The target is a quinol monooxygenase from Bacillota, with the sequence: MIKIVAKNYVKADKVKDYIELAKKLVIATNDKDAGCVHYQLYQDTKDPQVLTFLEEWESEEHLKQHMEAEHFKEMVPALSKFQEKPGELNIYRVAE

The starting binder is an antibody Fv: VH: EVQLVESGAEVKKPGASVKVSCKASGYTFTTAVFHWVRQAPGQRLEWMGWILWFIGYAKYSQKFQDRVTITRDTSASTAYMELSSLRSEDTAIYYCARDDEKRYYYGAGFGGGVFAYWGQGTLVTVSS VL: QSALTQPASVSGSPGQSITISCTGTSSDVEDLDYVSWFQQHPGKAPKLMLYDVSKRPSGVSSRFSGSKSGNTASLTISGLQAEDEADYYCSSTLSENKYVFGGGTKLTVL

This is the structural model for those sequences.
């Protein structure tokens, strides 16, 4: 079980466009990607420009397959163009 | 602190392959991005490719994509770069470099290749 | 052709300030938001001096500063010291598979 927090800093005038495209990625990921336990976009309640993917994957291999999928290769580059600066990615496993 | 220790110098003949290793100290299975960059004598730095550590997903410069393979072994904390079909112009110092692991790009469209940490370099000499 | 152009050499005297430019020369280099600067002494690996145009990593002297204007990024070294004599390279990320370095600038401290 792998948990991902992928925080994105979106350009002020691109927030609506980012959300619209990111929702398509969320739908495609949940529909097509094996081992996807949770995949959803969240918006920070204090800063509407902060958009975060919260993800859970059964394994590292499932996550790799997700990043190799055509919907990922197509949509993620388009989403990155709406970012005003690099995002932050944190990866967790269950604490033992 | 992060340290990158590369394998020793190599002498190769044209047409051979070389595999350079880059051992990282500390924690490396997360969002770390490892780059391979070379420098021929008297020449500029030249980017070859990167690998995303936790899943082994790699991207290559268009110049090298047909001859280079970048891999990693998570159990050994080591990244590898293999360059095949060596030519005399491949004589260079080969560096591994790592971005700050908390600074992430999905590998998509753009990013700030920071190259925060560097290995000591591996001299590869290609001569007949 | 190089996407980033640097002067081949610059020189200065101890205590002076010097500036090294890094100019985008192709349509692929429209904004220089992700410029890094590296110092390389002979026989040594490059050392990161600045990233994101103007940010200094821990341990780098405040004598090193960066800026940009249009498609030109600049590295300024104030209070020149003998140990600053080295080659200096800029870099930029153009895409996921396009990372470019400038040709390098040899700094001589006279």
């Amino acid at each position: 079980m792998i948990k991902i927090v992928a925080k994105n800093y979106v350009k002020a005038d691109k927030v609506k466009d980012y959300i619209e495209l990111a929702k398509k990625l969320v739908i495609a990921t949940n529909d097509k990607d094996a081992g996807c336990v949770h995949y959803q976009l969240y918006q920070d309640t204090k800063d509407p420009q902060v958009l975060t993917f919260l993800e859970e994957w059964e394994s590292e291999e499932h996550l790799k397959q997700h990043m190799e999928a055509e919907h990922f290769k197509e949509m993620v580059p388009a989403l990155s163009k709406f970012q005003e600066k690099p995002g932050e990615l944190n990866i967790y496993r269950v604490a033992e | 602190e992060v340290q990158l220790v590369e394998s020793g110098a190599e002498v190769k003949k044209p047409g051979a392959s070389v595999k350079v290793s880059c051992k990282a100290s500390g924690y490396t299975f997360t969002t770390a991005v490892f780059h391979w960059v070379r420098q021929a004598p008297g020449q500029r730095l030249e980017w070859m490719g990167w690998i995303l550590w936790f899943i082994g997903y790699a991207k290559y410069s268009q110049k090298f994509q047909d001859r280079v393979t970048i891999t990693r072994d998570t159990s050994a904390s080591t990244a590898y770069m293999e360059l095949s079909s060596l030519r005399s112009e491949d004589t260079a110092i080969y560096y591994c470099a790592r971005d700050d692991e908390k600074r992430y790009y999905y590998g998509a469209g753009f990013g700030g290749g920071v190259f925060a940490y560097w290995g000591q370099g591996t001299l590869v000499t290609v001569s007949s | 052709q190089s996407a980033l152009t640097q002067p081949a050499s610059v020189s200065g005297s101890p205590g002076q300030s010097i500036t090294i430019s890094c100019t985008g020369t192709s349509s692929d280099v429209e904004d220089l938001d992700y410029v890094s600067w590296f110092q390389q002494h002979p026989g040594k690996a490059p050392k990161l001096m600045l990233y994101d145009v103007s940010k200094r990593p821990s341990g780098v002297s405040s004598r090193f500063s960066g800026s940009k204007s249009g498609n030109t990024a600049s590295l300024t070294i104030s209070g020149l010291q003998a140990e600053d004599e080295a080659d200096y390279y800029c870099s930029s990320t153009l895409s996921e598979n396009k990372y470019v370095f400038g040709g390098g600038t040899k700094l001589t401290v006279l």

Residues are numbered sequentially along each chain, not by an antibody scheme. The site spans helices, strands and a loop. Heavy-chain CDR-H2 lies against helical target residues L63, K64, M67 and E68 and strand residue I91. Heavy-chain CDR-H3 meets target F72, V76, S80 and the stretch from P86 to L89, while light-chain Y34 rests on target P86. All structures and binding outcomes described here come from computation, and none has been measured.

The first trial makes the heavy-chain substitutions I55Y + Y57W + K102R. I55 contacts target L63, K64 and M67, Y57 covers target M67 and E68, and K102 grazes target G87 to L89. Predicted binding is weaker. No reliable pose emerges, so the contacts offer no explanation.

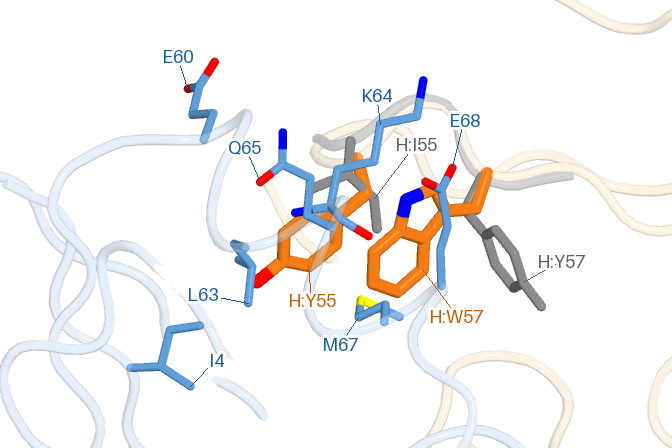
Heavy-chain I55Y + Y57W on the earlier pose near target L63, K64, M67 and E68, with old side chains gray, new ones orange and target residues blue. These views use one predicted model apiece and draw its polar contacts as dashes; the description keeps to bonds found in a majority of the models.

Trial 2 tests heavy-chain Y57K alone, replacing the ring over target M67 and E68. The variant is inferior by the score and cannot be placed with confidence. A positive charge near target E68 apparently does not make up for lost aromatic packing.

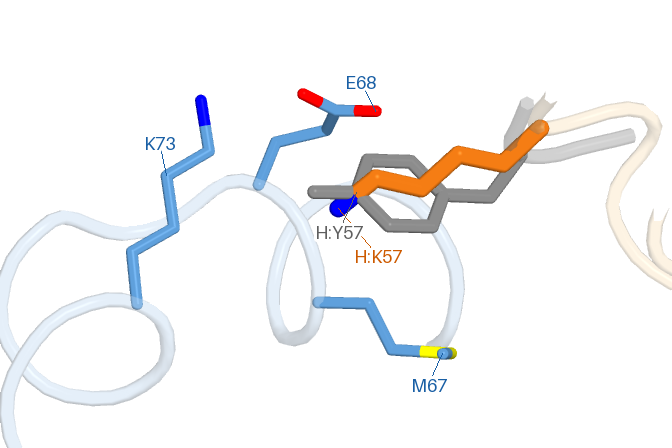
Heavy-chain Y57K beside target M67, E68 and K73.

In trial 3, heavy-chain F29S + L52D + Y105D, only L52 has a steady partner beforehand, target M67. Predicted binding weakens, and the pose is uncertain. Carboxylate beside methionine may be unfavorable, but that substitution is not isolated.

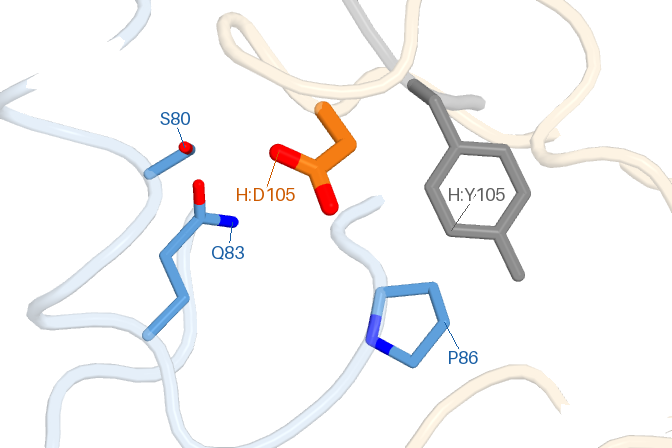
Heavy-chain Y105D with target S80, Q83 and P86.

Trial 4, heavy-chain L52W + Y105H, again replaces the leucine on target M67 and the unengaged tyrosine. Predicted binding is stronger, and this design becomes the current lead. W52 spans target L63, M67, L89 and I91, while H105 finds no lasting partner and heavy-chain T31 loses target L89. The broad indole plausibly helps by bridging hydrophobic residues of helix and strand, although the two substitutions are not separated.

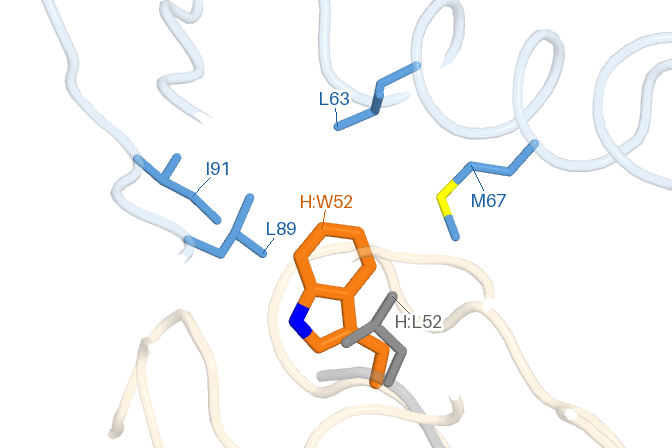
Heavy-chain L52W among target L63, M67, L89 and I91.

In the current lead, heavy-chain Y106 hydrogen-bonds to target E55 and touches target M67, F72 and L89. Trial 5 removes its hydroxyl with Y106F. Predicted binding is essentially unchanged, and the substitution is not kept. F106 lies against target M67, F72 and V76, suggesting that nonpolar contact can stand in for the hydrogen bond.

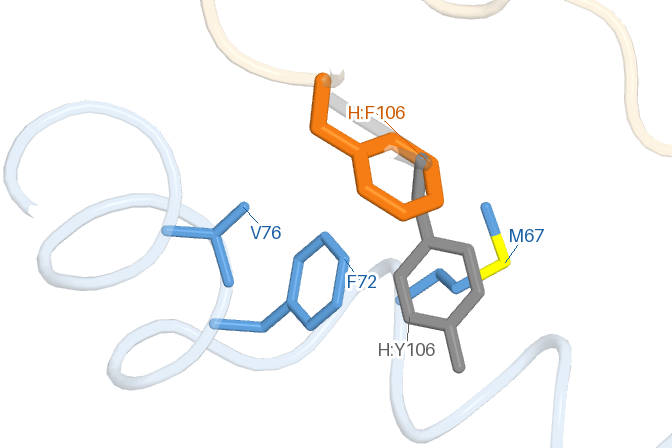
Heavy-chain Y106F, overlaid on the new pose, with target M67, F72 and V76.

Trial 6, heavy-chain Y57S, shortens a residue that covers target M67 and E68 and now hydrogen-bonds to the M67 backbone. The result is inferior by the score. Serine only brushes target K64 and M67, probably because it keeps a hydroxyl but lacks the ring's reach and surface.

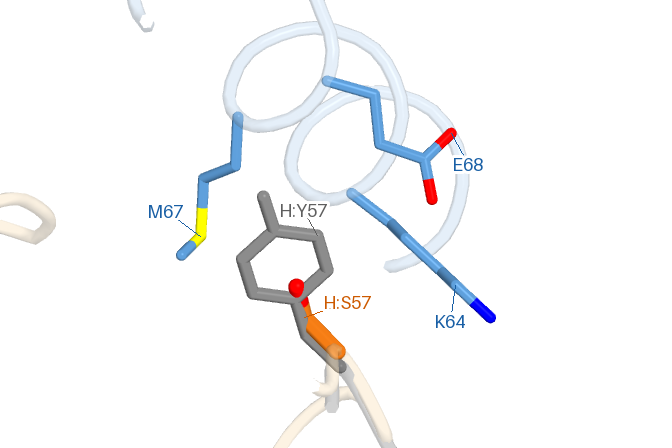
Heavy-chain Y57S near target K64, M67 and E68.

Trial 7 combines heavy-chain Y106R + light-chain Y34R. The first tyrosine engages target E55, M67, F72 and L89, and the second target K85 and P86. Binding is predicted to be weaker. R106 merely skims target S80 and Q83 and R34 disengages, though heavy-chain H105 gains target P86. Either arginine may be a poor match for these largely nonpolar contacts.

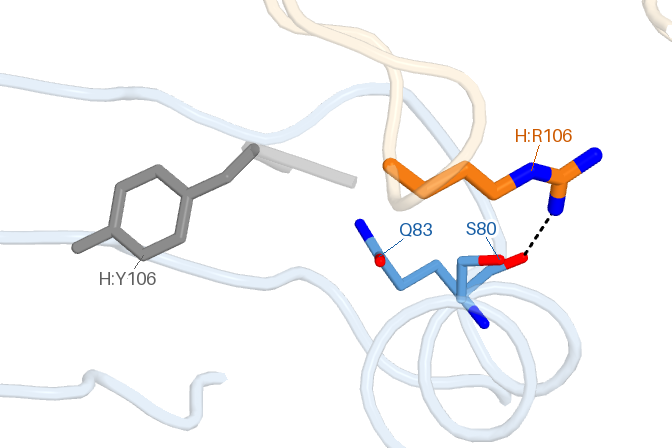
Heavy-chain Y106R, overlaid on the new pose, with target S80 and Q83.

Heavy-chain Y104W + Y106F, in trial 8, alters a residue whose backbone bonds to that of target G87, along with the tyrosine bonded to target E55. By the score, the variant is about level with the current lead, which stays. W104 rests on target L89, and F106 on target F72 and V76. New packing may roughly offset the lost hydrogen bonds.

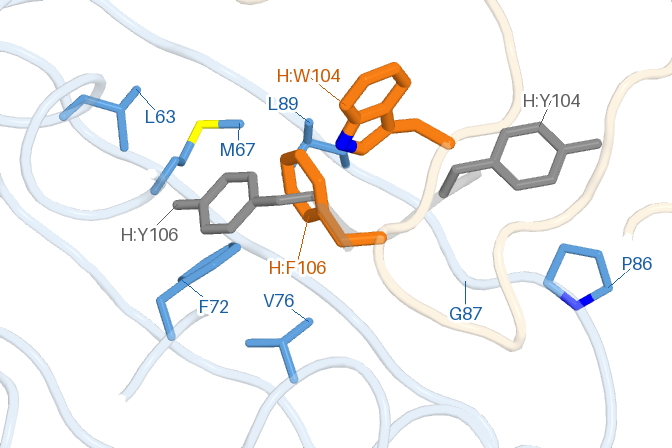
Heavy-chain Y104W + Y106F with target F72, V76, G87 and L89.

Trial 9, heavy-chain Y106M, puts a flexible thioether in place of the ring that meets target E55, M67, F72 and L89. It is superior by the score and is carried forward. M106 settles against target V76 and L79, with a backbone hydrogen bond to target Q83. Flexibility likely lets it fit a different hydrophobic patch along the helix.

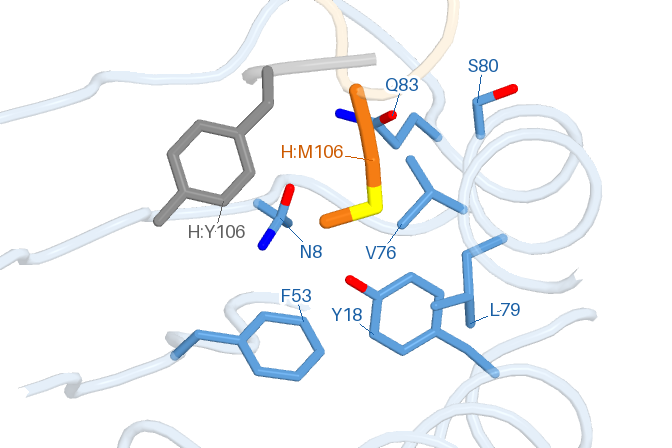
Heavy-chain Y106M, overlaid on the new pose, with target V76, L79 and Q83.

Trial 10 introduces heavy-chain I55K + H105Y + M106G. I55 touches target E60, L63 and K64, H105 has no stable contact, and M106 occupies its helical patch. Predicted binding is far weaker, with no dependable pose. Losing two hydrophobic side chains is a plausible cause, though their shares are unknown.

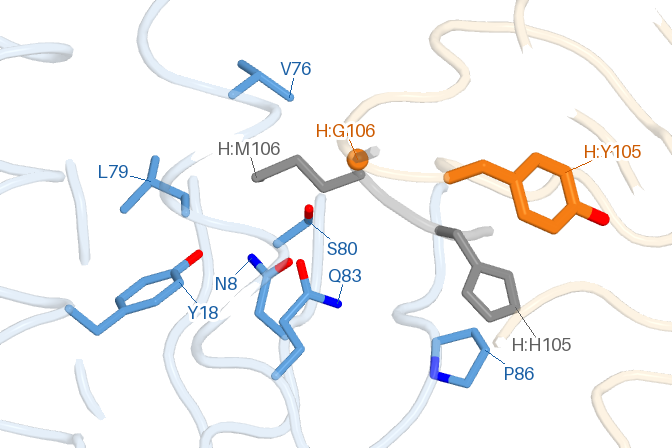
Heavy-chain H105Y + M106G near target V76, L79, Q83 and P86.

In trial 11, heavy-chain K102F + A108H, the lysine has a backbone-to-backbone hydrogen bond with target L89 and the alanine has no regular partner. The design is inferior by the score. The pose shifts, setting F102 on target M67 and L89, with H108 just reaching target S80. Despite gains elsewhere, heavy-chain T31, Y104 and M106 lose target I91, E88 and V76 respectively, which may outweigh the new packing.

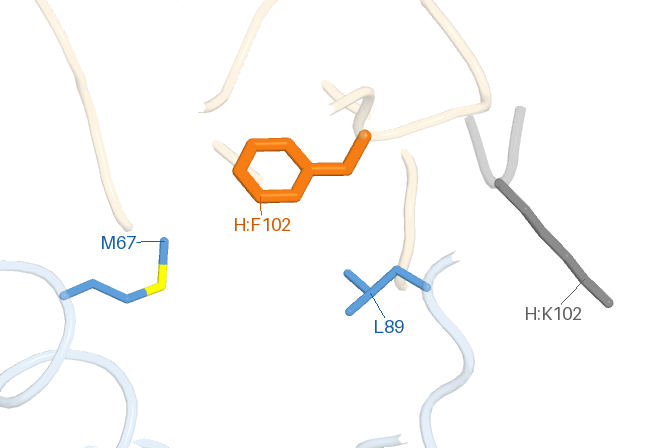
Heavy-chain K102F, overlaid on the new pose, with target M67 and L89.

Trial 12 makes heavy-chain F54L + I55F + H105A. F54 contacts target I2, L63 and I91, I55 contacts target E60, L63 and K64, and H105 is unengaged. Predicted binding is much weaker, and no pose is trustworthy. Since positions 54 and 55 remain hydrophobic, shape may matter there as well.

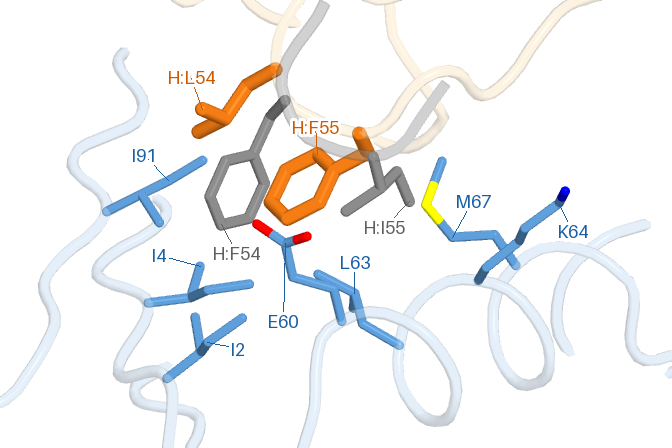
Heavy-chain F54L + I55F near target I2, E60, L63, K64 and I91.

Trial 13 applies heavy-chain T31V + I55L + Y57W. T31 touches target L89 and I91, while I55 and Y57 line the target helix from E60 to E68. The variant is far inferior by the score. L55 keeps the same partners, but V31 retains only target I91, and W57 only target M67, without the hydrogen bond. Heavy-chain W52 and F54 both lose target L63, suggesting that these conservative changes together unsettle CDR-H2.

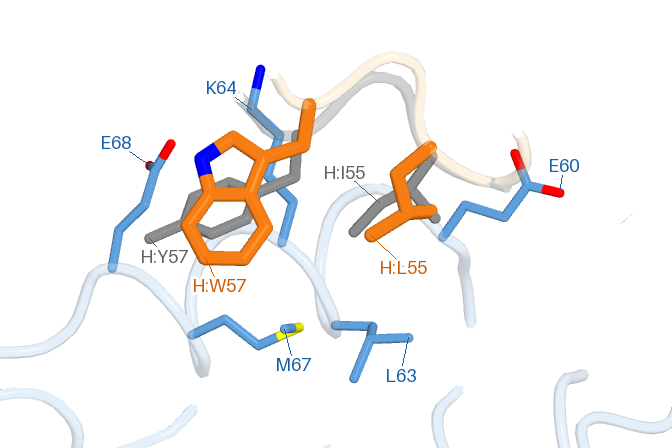
Heavy-chain I55L + Y57W along target E60, L63, K64, M67 and E68.

Trial 14 isolates heavy-chain H105Y, at a position without steady contact. Predicted binding is weaker. The tyrosine is also unengaged, and heavy-chain F54 gains target E60, so the contacts do not explain the decline.

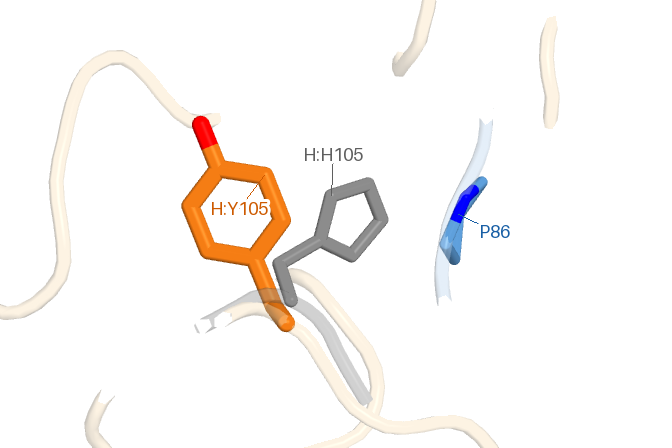
Heavy-chain H105Y with target P86.

Trial 15 joins heavy-chain K102F + Y104N + H105Y. K102 and Y104 pair their backbones with target L89 and G87 respectively, Y104 also lies against target A6, E88 and L89, and H105 is free. Predicted binding is stronger, making this the current lead. In a shifted pose, F102 covers target M67 and L89 and N104 lets go. Y105 nestles among target I4, A6, L63, M67 and L89 and hydrogen-bonds to target E55. Because K102F and H105Y each appeared in inferior designs, the gain seems to depend on the combination: removing the ring at 104 may make room for its neighbor.

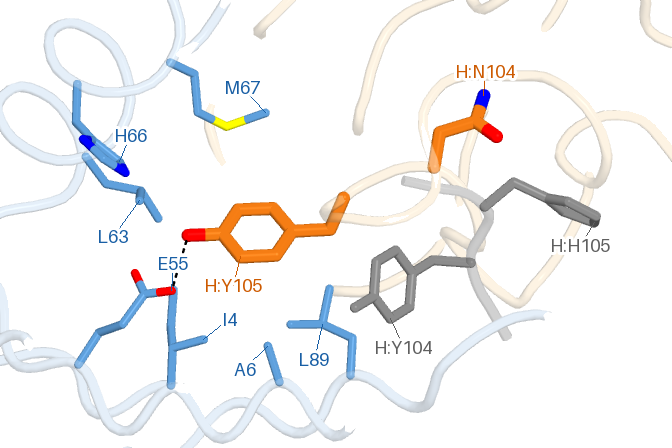
Heavy-chain Y104N + H105Y, overlaid on the new pose, with target I4, A6, E55, L63, M67 and L89.

Trial 16 tests heavy-chain W52M + Y57I + A108Y. W52 bridges helix and strand, Y57 bonds to the target M67 backbone, and A108 now touches target P77. Far weaker predicted binding follows. The pose moves, leaving M52 scarcely reaching target L89 and I57 on target M67 without a hydrogen bond, while Y108 meets target V76 and P77. That added contact probably cannot repay the loss of two CDR-H2 aromatics.

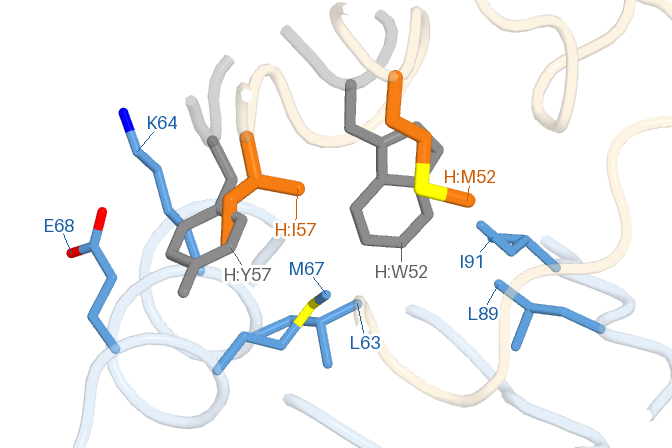
Heavy-chain W52M + Y57I with target L63, M67, E68, L89 and I91.

In trial 17, heavy-chain N104Y + M106F + A108H, N104 starts unengaged, M106 on target F53 and V76, and A108 on target P77. The outcome is inferior by the score. Y104 grazes target V76, F106 moves to target I4, and H108 makes a backbone hydrogen bond to target Q83. Three bulkier side chains may spoil the loop's fit against the helix.

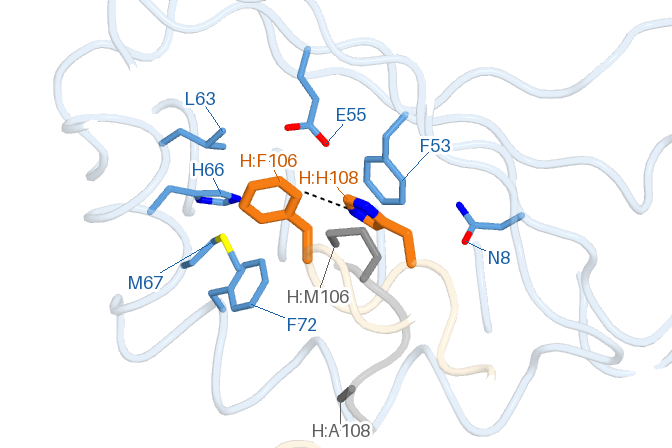
Heavy-chain M106F + A108H, overlaid on the new pose, with target F53, E55, M67 and F72.

The best design overall is that of trial 15, with far stronger predicted binding than the start. It carries heavy-chain L52W + K102F + Y104N + Y106M, with the original tyrosine restored at 105: VH: EVQLVESGAEVKKPGASVKVSCKASGYTFTTAVFHWVRQAPGQRLEWMGWIWWFIGYAKYSQKFQDRVTITRDTSASTAYMELSSLRSEDTAIYYCARDDEFRNYMGAGFGGGVFAYWGQGTLVTVSS VL: QSALTQPASVSGSPGQSITISCTGTSSDVEDLDYVSWFQQHPGKAPKLMLYDVSKRPSGVSSRFSGSKSGNTASLTISGLQAEDEADYYCSSTLSENKYVFGGGTKLTVL

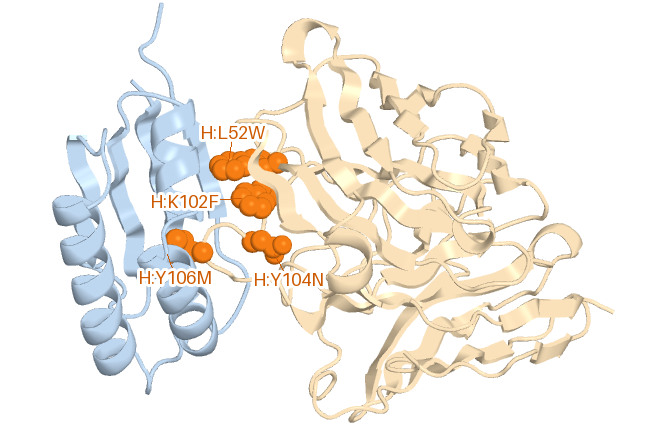
The final complex, with the target pale blue, the binder pale orange and side chains that differ from the start as orange spheres.

The predictions favor a binder that covers the hydrophobic surface of target L63, M67, L89 and I91 with aromatic side chains. In heavy-chain CDR-H2, this means a broad tryptophan at 52 and a tyrosine at 57 that can reach the target M67 backbone. Heavy-chain F54 and I55 are best retained, although they are only varied alongside other substitutions.

In heavy-chain CDR-H3, the favored arrangement combines phenylalanine at 102, the smaller asparagine at 104, and a tyrosine at 105 that reaches target I4, A6 and E55. Flexible, nonpolar methionine suits 106, while heavy-chain R103, A108 and F110 and light-chain Y34 cover target P77, S80 and P86. The predictions disfavor designs that put charged or very small residues in place of the main packing side chains, reshape heavy-chain 54 and 55, or add bulk at heavy-chain 108. They also suggest judging CDR-H3 substitutions together, since a side chain's value there can depend on its neighbors.